# Minibinder variants against the methyltransferase CG9643

Target, protein-lysine N-methyltransferase CG9643: MDSELNGSELGTKEFWESSYNREIRNYKSHGDVGEIWFDESAQWRTIDWLLNEEKIDKEASRVLDLGCGNGMFLVGLANEGFTGDLTGVDYSPKAVELAQNIAEDNKLSITYKVADLTQPQNELGQFDVVHDKGTYDAVSLCPDNAKEKRALYLDTVEKLLRTADSLFVITSCNWTEDELVDSFAEKFVKYYTIPTPTFKFGGKVGNVVTSIVFKRKKE

Starting minibinder, 69 residues: MSSTDFHMAKRLLRLVKAGAELSDNPLYMEVYEEFKEIVKGAKDLTFEEVLEEFKELLKEYGLKFEVND

Predicted structure:
Amino acid sequence: MDSELNGSELGTKEFWESSYNREIRNYKSHGDVGEIWFDESAQWRTIDWLLNEEKIDKEASRVLDLGCGNGMFLVGLANEGFTGDLTGVDYSPKAVELAQNIAEDNKLSITYKVADLTQPQNELGQFDVVHDKGTYDAVSLCPDNAKEKRALYLDTVEKLLRTADSLFVITSCNWTEDELVDSFAEKFVKYYTIPTPTFKFGGKVGNVVTSIVFKRKKE
Amino acid sequence: MSSTDFHMAKRLLRLVKAGAELSDNPLYMEVYEEFKEIVKGAKDLTFEEVLEEFKELLKEYGLKFEVND
Repeated sequence: MDSELNGSELGTKEFWESSYNREIRNYKSHGDVGEIWFDESAQWRTIDWLLNEEKIDKEASRVLDLGCGNGMFLVGLANEGFTGDLTGVDYSPKAVELAQNIAEDNKLSITYKVADLTQPQNELGQFDVVHDKGTYDAVSLCPDNAKEKRALYLDTVEKLLRTADSLFVITSCNWTEDELVDSFAEKFVKYYTIPTPTFKFGGKVGNVVTSIVFKRKKE
Repeated sequence: MSSTDFHMAKRLLRLVKAGAELSDNPLYMEVYEEFKEIVKGAKDLTFEEVLEEFKELLKEYGLKFEVND
């Protein structure tokens, strides 16, 4: 049984463009990079996991951030010594502008491009780590053709992984671990679950955010 | 409220509903119904603010809520 989320403005380009315009204004005015539960803590948990993963060579690994937003994930990696090719993409030109401004202000060499990930991305090349924080969520919430767009997105991701050991790392606030594993099962297998805060109410324990590392299924 | 804050609030609401449905204590369903209305009206709140609203609601009912890293 396919799981579907109700569509909302959160799945539209117009909403995200407006949000990034506000963040650009705030950054230029105050240096505010935005946060909190989903952005900063989840980002750090993922970066910390990558730093401790033996198969990742931070000096050589090529990292792609899908739906990079303000670019702070890649800034975080660069600050922790990732000196390989760091590339971020977003379908919002305003997000790319914000990310470029932040990288320039921090004197970091990070490549940012505008891209629609529901279309083939043959010119981006391939990567050792492909990271998603909230991008699959946004695609899932698109008011039109969300199921088809999710499938196109996953096809794009699969083609961006360079080797069998390449990692697809995803953090989602909309999907549980079981939902992601089931939805991704045609192309991906779970490699690791990154622990996130748990909540308990009435004897039920759960998470409000899911972080999972996937690998491409063997042929 | 940011897009991710609203979706985390809704995900917390799903957890609270499931907990209330499993509980023998009818106060848990009352908490769920009140929290549902809080989330509906939480357009301008961050997730942290929604969580604080939920904690205050639980305090009114004499119930506990655990968050673990």

Binder helix 1 runs from target L10 and L141, past C173 and V208, to K204. Helices 2 and 3 gather around target F201, and helix 3 also reaches F199 and W37. A short binder strand pairs with the target backbone at T198 and K200.

All structures here are computer models, and the effects on binding are predicted from them rather than measured. Each round mutates the parent, meaning the best design so far.

## Helix 1 and the start of helix 3

Round 1 combines L to R at position 15 with E to K at position 48. With both in place, predicted binding is far weaker than for the parent. In the parent, L15 lies against target F199, K204 and V205, and E48 against target W37. The variant cannot be placed reliably and is dropped. A positive charge among nonpolar side chains and beside a lysine is a plausible cause, but neither mutation is tested alone.

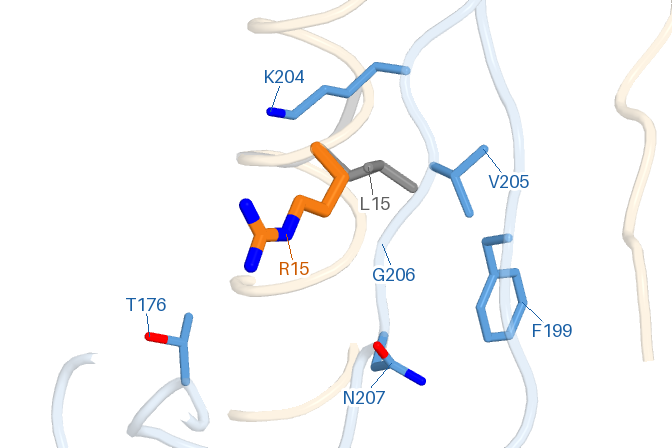
L to R at position 15, laid onto the parent's pose, with the old side chain gray, the new one orange and target residues including F199, K204 and V205 blue. Dashes in these pictures mark polar contacts in a single prediction; the description keeps to bonds found in a majority of the models.

Round 2 is F to L at position 47. If this mutation is made, the binder is expected to bind worse, so the parent stands. F47, on helix 3, rests against target F199 and V208, whereas the leucine variant has no dependable bound model. The smaller side chain may fail to span this hydrophobic surface.

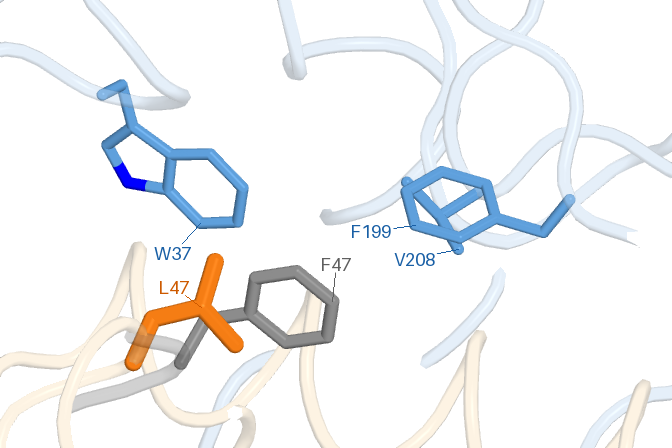
F to L at position 47, with target W37, F199 and V208.

Round 3 pairs S to F at position 3 with H to L at position 7. The short version: likely far better binding, and the variant becomes the parent. Position 3 moves from target L10 and F15 to D137, A138 and L141. Position 7 gives up target L10 and a hydrogen bond to N174, stays against L141, C173 and N174, and adds D137. More nonpolar surface around target L141 probably helps, though this round cannot divide the credit.

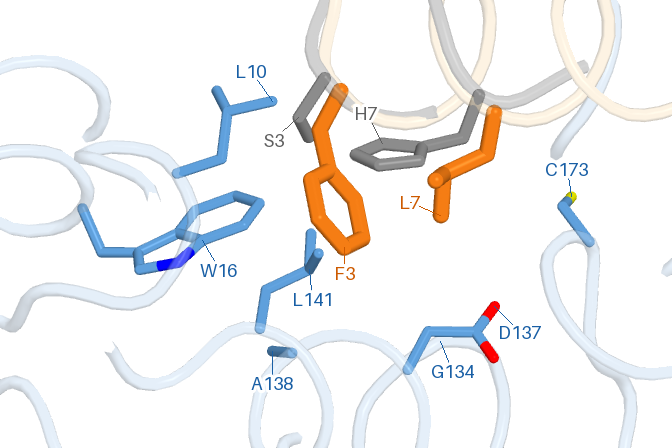
S to F at position 3 and H to L at position 7, with target D137, A138, L141 and C173.

Round 4 repeats F to L at position 47 on the new parent. With leucine, the modelled binder appears to bind less tightly, and F47 stays. L47 holds no lasting contact with the target. Elsewhere, binder L51 loses target F199, and binder R11 no longer lies against target C173. The ring may therefore help seat other parts of the interface.

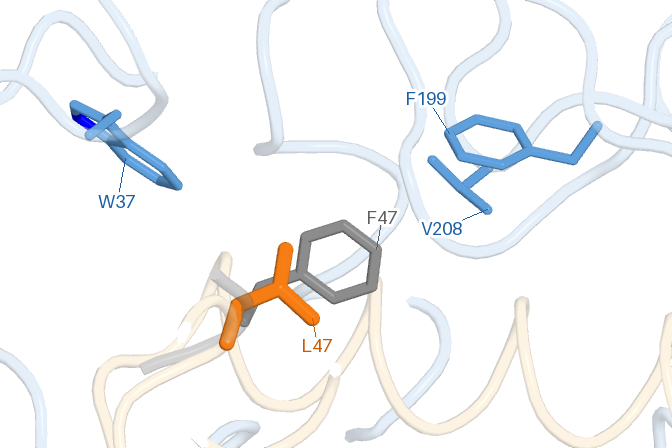
F to L at position 47 in round 4, beside target W37, F199 and V208.

Round 5 is E to M at position 48. Relative to the parent, this makes a roughly equivalent binder in the prediction, and it is not kept. E48 only grazes target W37, while methionine settles against it. A flexible nonpolar chain suits an indole ring, but the added contact brings no evident benefit.

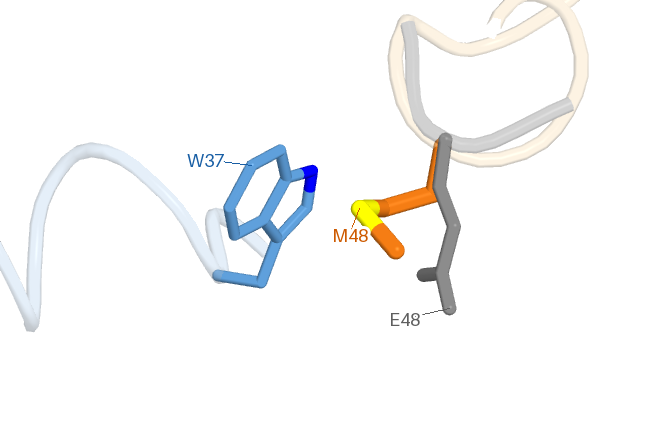
E to M at position 48, with target W37.

## The tip of helix 1

Round 6 is F to E at position 3. Following this mutation, the binder is predicted to bind more weakly, so F3 remains. Glutamate leaves target D137, A138 and L141 for L10 and F15, the partners of the original serine, and binder L7 also loses D137. A carboxylate is probably a poor match for a largely nonpolar patch bordered by an aspartate.

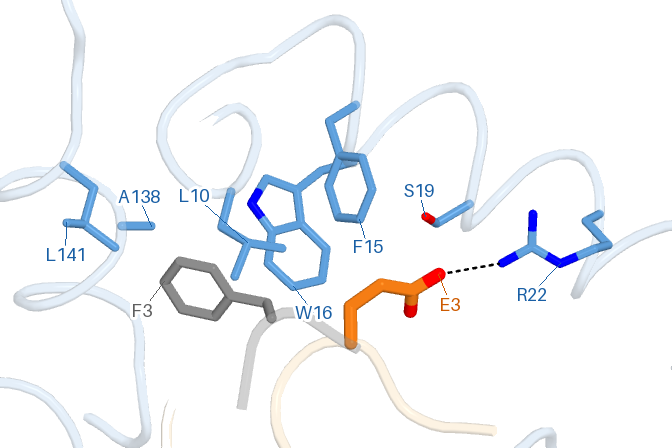
F to E at position 3, with target L10, F15, A138 and L141.

Round 7 is F to L at position 3. With leucine in place, computed binding is about the same as for the parent, which is retained. L3 keeps target A138 and L141, loses D137 and reaches L10 and W16. Set beside the glutamate result, this suggests that hydrophobic bulk matters more here than an aromatic ring.

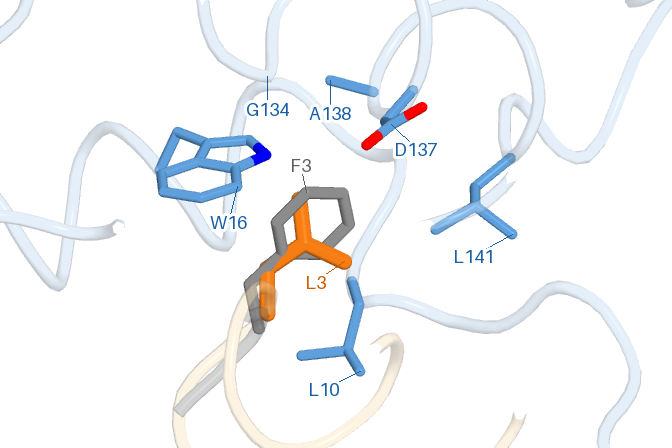
F to L at position 3, with target L10, W16, A138 and L141.

## Along target residues 197 to 201

Round 8 is N to Y at position 68. If this mutation is made, the binder is expected to bind about equally well, and N68 stays. Both residues form a main-chain hydrogen bond with target T198, and tyrosine also leans on target K200. Strand pairing uses backbone atoms, which may explain why the swap matters little.

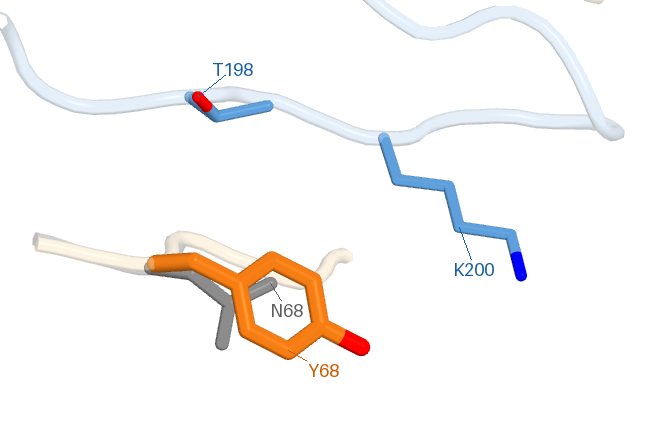
N to Y at position 68, with the parent laid onto the variant's pose beside target T198 and K200.

Round 9 is V to S at position 31. In short, binding is likely better, and S31 is carried forward. Valine, on helix 2, sits against target F201, while the smaller, polar serine hardly reaches it. The contacts do not explain the gain.

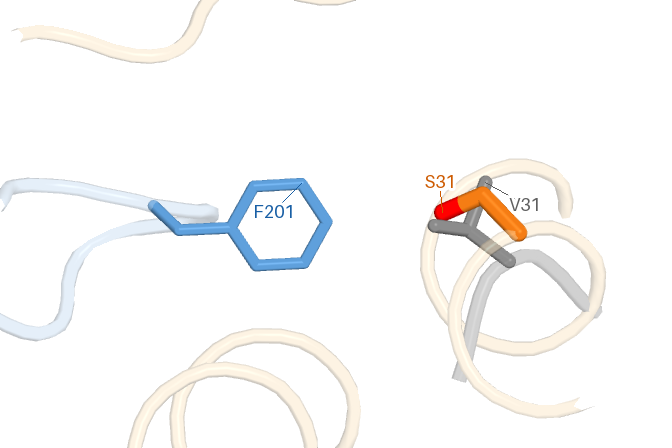
V to S at position 31, with target F201.

Round 10 is D to N at position 69. With asparagine, the modelled binder appears to bind about as tightly, so the parent is unchanged. This terminal residue only skims target P197 in either form, and its side-chain charge seems to count for little. Binder R14 gains a hydrogen bond to the backbone of target N174, without apparent advantage.

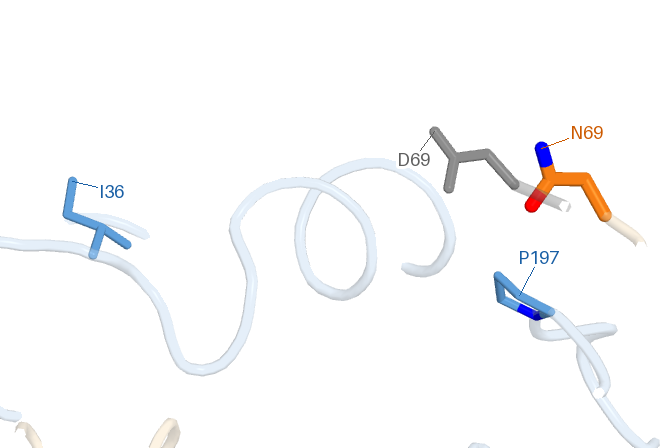
D to N at position 69, with target I36 and P197.

## The middle of helix 1 and the paired strand

Round 11 is M to Q at position 8. Relative to the parent, the result is a comparable predicted binder, and M8 stays. Methionine touches target F38, C173 and V208, and glutamine keeps C173 and V208. Its similar length may let it cover enough of the same surface despite its polar tip.

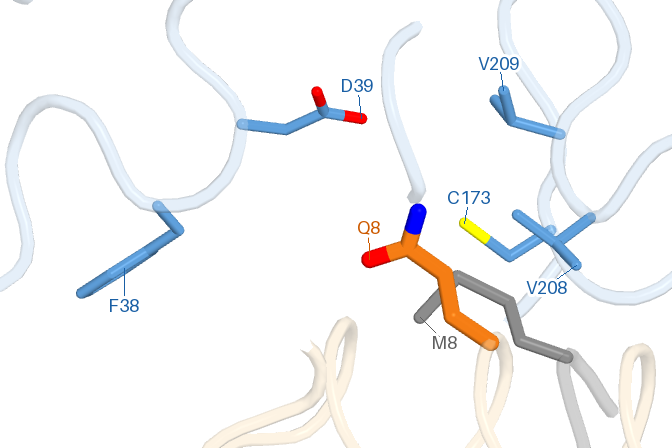
M to Q at position 8, with target F38, C173 and V208.

Round 12 combines L to P at position 12 with N to H at position 68. Following these mutations, the binder is predicted to bind far more weakly, and both are discarded. In the parent, L12 meets target V208 and N68 pairs with target T198, but the variant yields no trustworthy complex. Proline is the likelier culprit, since it lacks the amide hydrogen that a helix needs and position 68 tolerates tyrosine. Neither mutation is isolated, however.

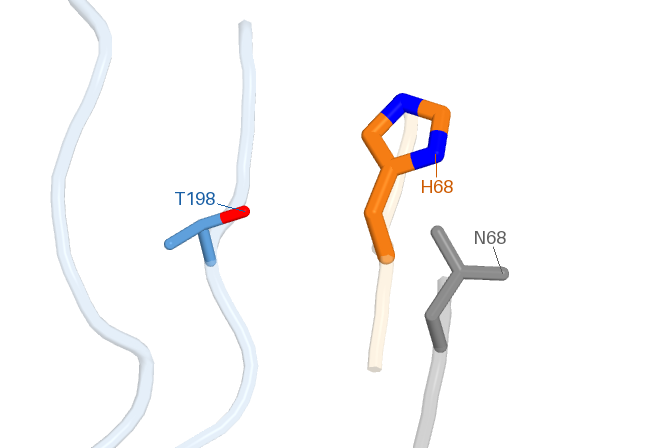
N to H at position 68, with target T198.

## Helix 3 against target F201

Round 13 is F to Y at position 54. With tyrosine in place, predicted binding is far weaker than for the parent, so F54 remains. Both rings contact target F201. The variant even gains contacts, from binder F6 to target L5 and from binder L15 to target K204 and V205, so these give no explanation for the loss. One possibility is that the hydroxyl is buried without a hydrogen-bond partner.

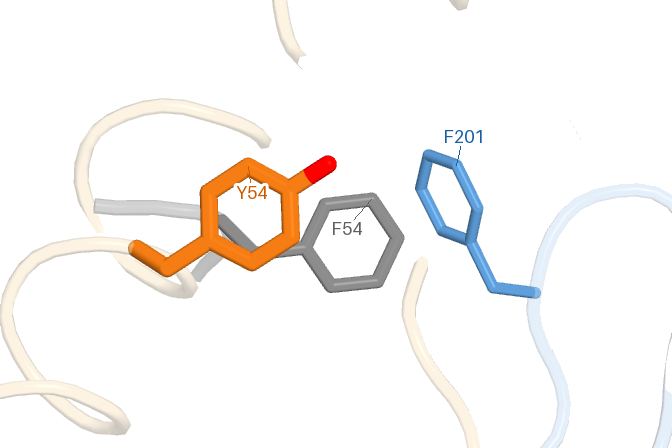
F to Y at position 54, with target F201.

Round 14 is L to V at position 58. If this mutation is made, the binder is expected to bind better, and the variant becomes the parent. Leucine and valine both lie against target F201. The shorter side chain may let that ring sit more comfortably, though the contacts themselves show no difference.

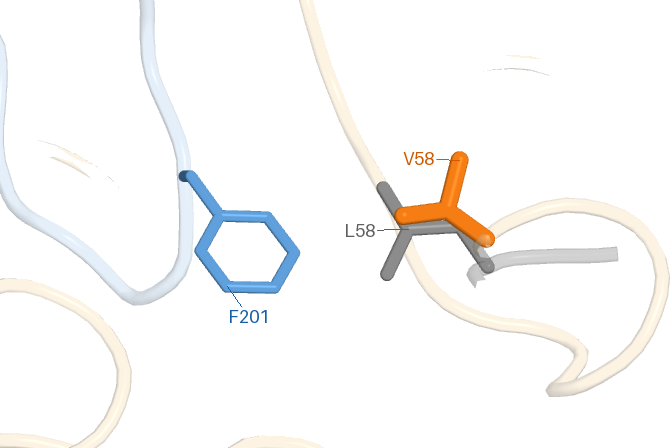
L to V at position 58, with target F201.

## Helix 1 and the binder's tail

Round 15 pairs F to Y at position 3 with D to E at position 69. The short version: likely worse binding, and neither is kept. In this parent, F3 nestles among target L10, W16, D137, A138 and L141. Tyrosine keeps L10 and W16 but trades the remaining packing for hydrogen bonds to the backbone of target G134 and A138. Position 69 still brushes target P197 and loses a faint contact with R45. Lost nonpolar packing at position 3 is a reasonable explanation, but a contribution from E69 cannot be excluded.

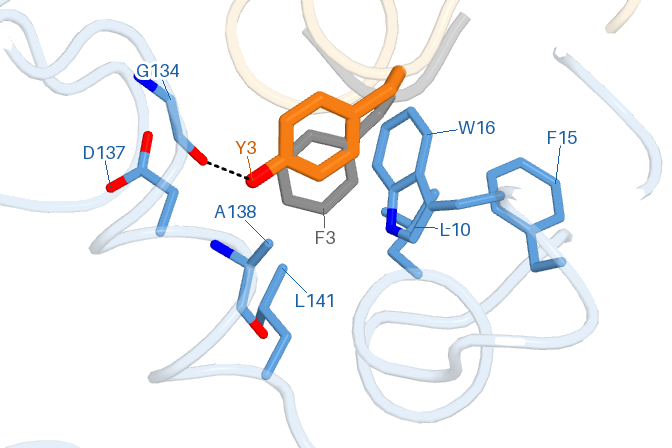
F to Y at position 3, with target L10, W16, G134, A138 and L141.

Round 16 is K to R at position 10. With arginine, the binder appears about as tightly bound in the model, and K10 stays. Lysine makes only glancing contact with target L5 and N174, while arginine hydrogen-bonds to N174. That bond may do little more than replace one with water.

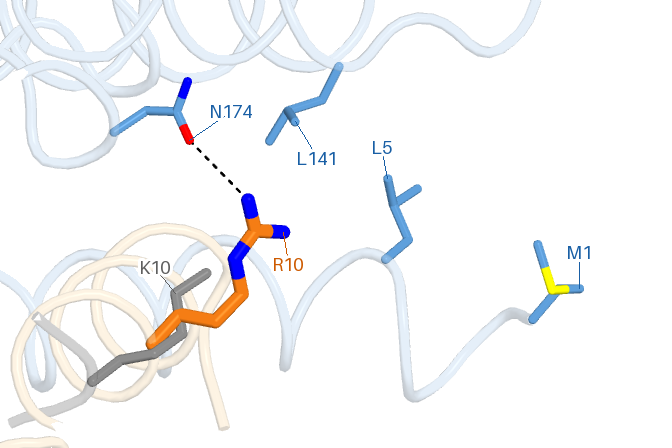
K to R at position 10, with target M1, L5, L141 and N174.

## Around target F38 and F201

Round 17 is E to F at position 48. Relative to the parent, this gives a binder predicted to be about equivalent, so E48 remains. Here glutamate rests on target F38 and hydrogen-bonds to its backbone, while phenylalanine keeps only the packing. As with methionine, a hydrophobic residue at this position offers no clear advantage.

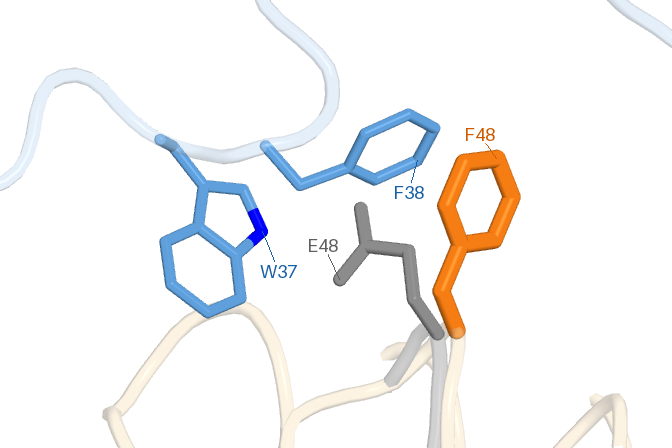
E to F at position 48, with target W37 and F38.

Round 18 combines V to A at position 16 with S to V at position 31. Following both mutations, the binder is predicted to bind about as strongly as before, and the parent stands. Alanine still reaches target F201, and the restored V31 closes back onto that ring. Since serine is favored over valine in round 9, A16 might offset the reversion by easing crowding, but it is not tested alone.

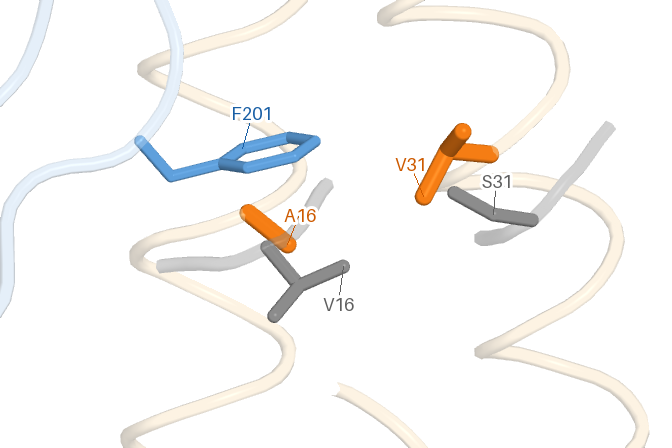
V to A at position 16 and S to V at position 31, with target F201.

## The whole interface

The best design carries S to F at position 3, H to L at position 7, V to S at position 31 and L to V at position 58. It is predicted to bind far better than the start, and its interface is modelled with confidence.

Final sequence: MSFTDFLMAKRLLRLVKAGAELSDNPLYMESYEEFKEIVKGAKDLTFEEVLEEFKELVKEYGLKFEVND

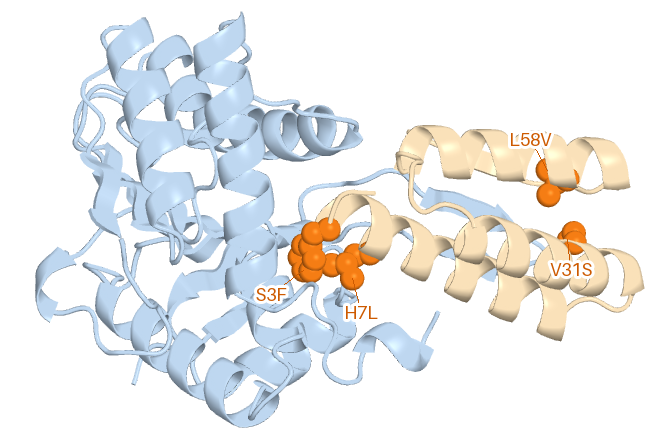
The final complex, with the target pale blue, the binder pale orange and side chains that differ from the start as orange spheres.

The predictions favor hydrophobic residues where helix 1 meets target L141: F or L at binder position 3, alongside L7. On helix 3, they favor keeping F47 against target F38 and V208. Around target F201, they prefer binder F54 with the smaller V58 and S31, so more bulk is not always better.

In the final model, binder R11 hydrogen-bonds to target W175, N207 and T210, binder L12 and L15 cover target V208 and F199, and binder E66 and N68 pair with the target strand. R11 and E66 are never mutated, so their value is inferred from structure alone. Binder positions 8, 10, 48, 68 and 69 tolerate the single mutations tried.

The predictions argue against glutamate at position 3, leucine at 47 and especially tyrosine at 54. On the less certain evidence of paired mutations, they also discourage tyrosine at 3, proline at 12 and arginine at 15.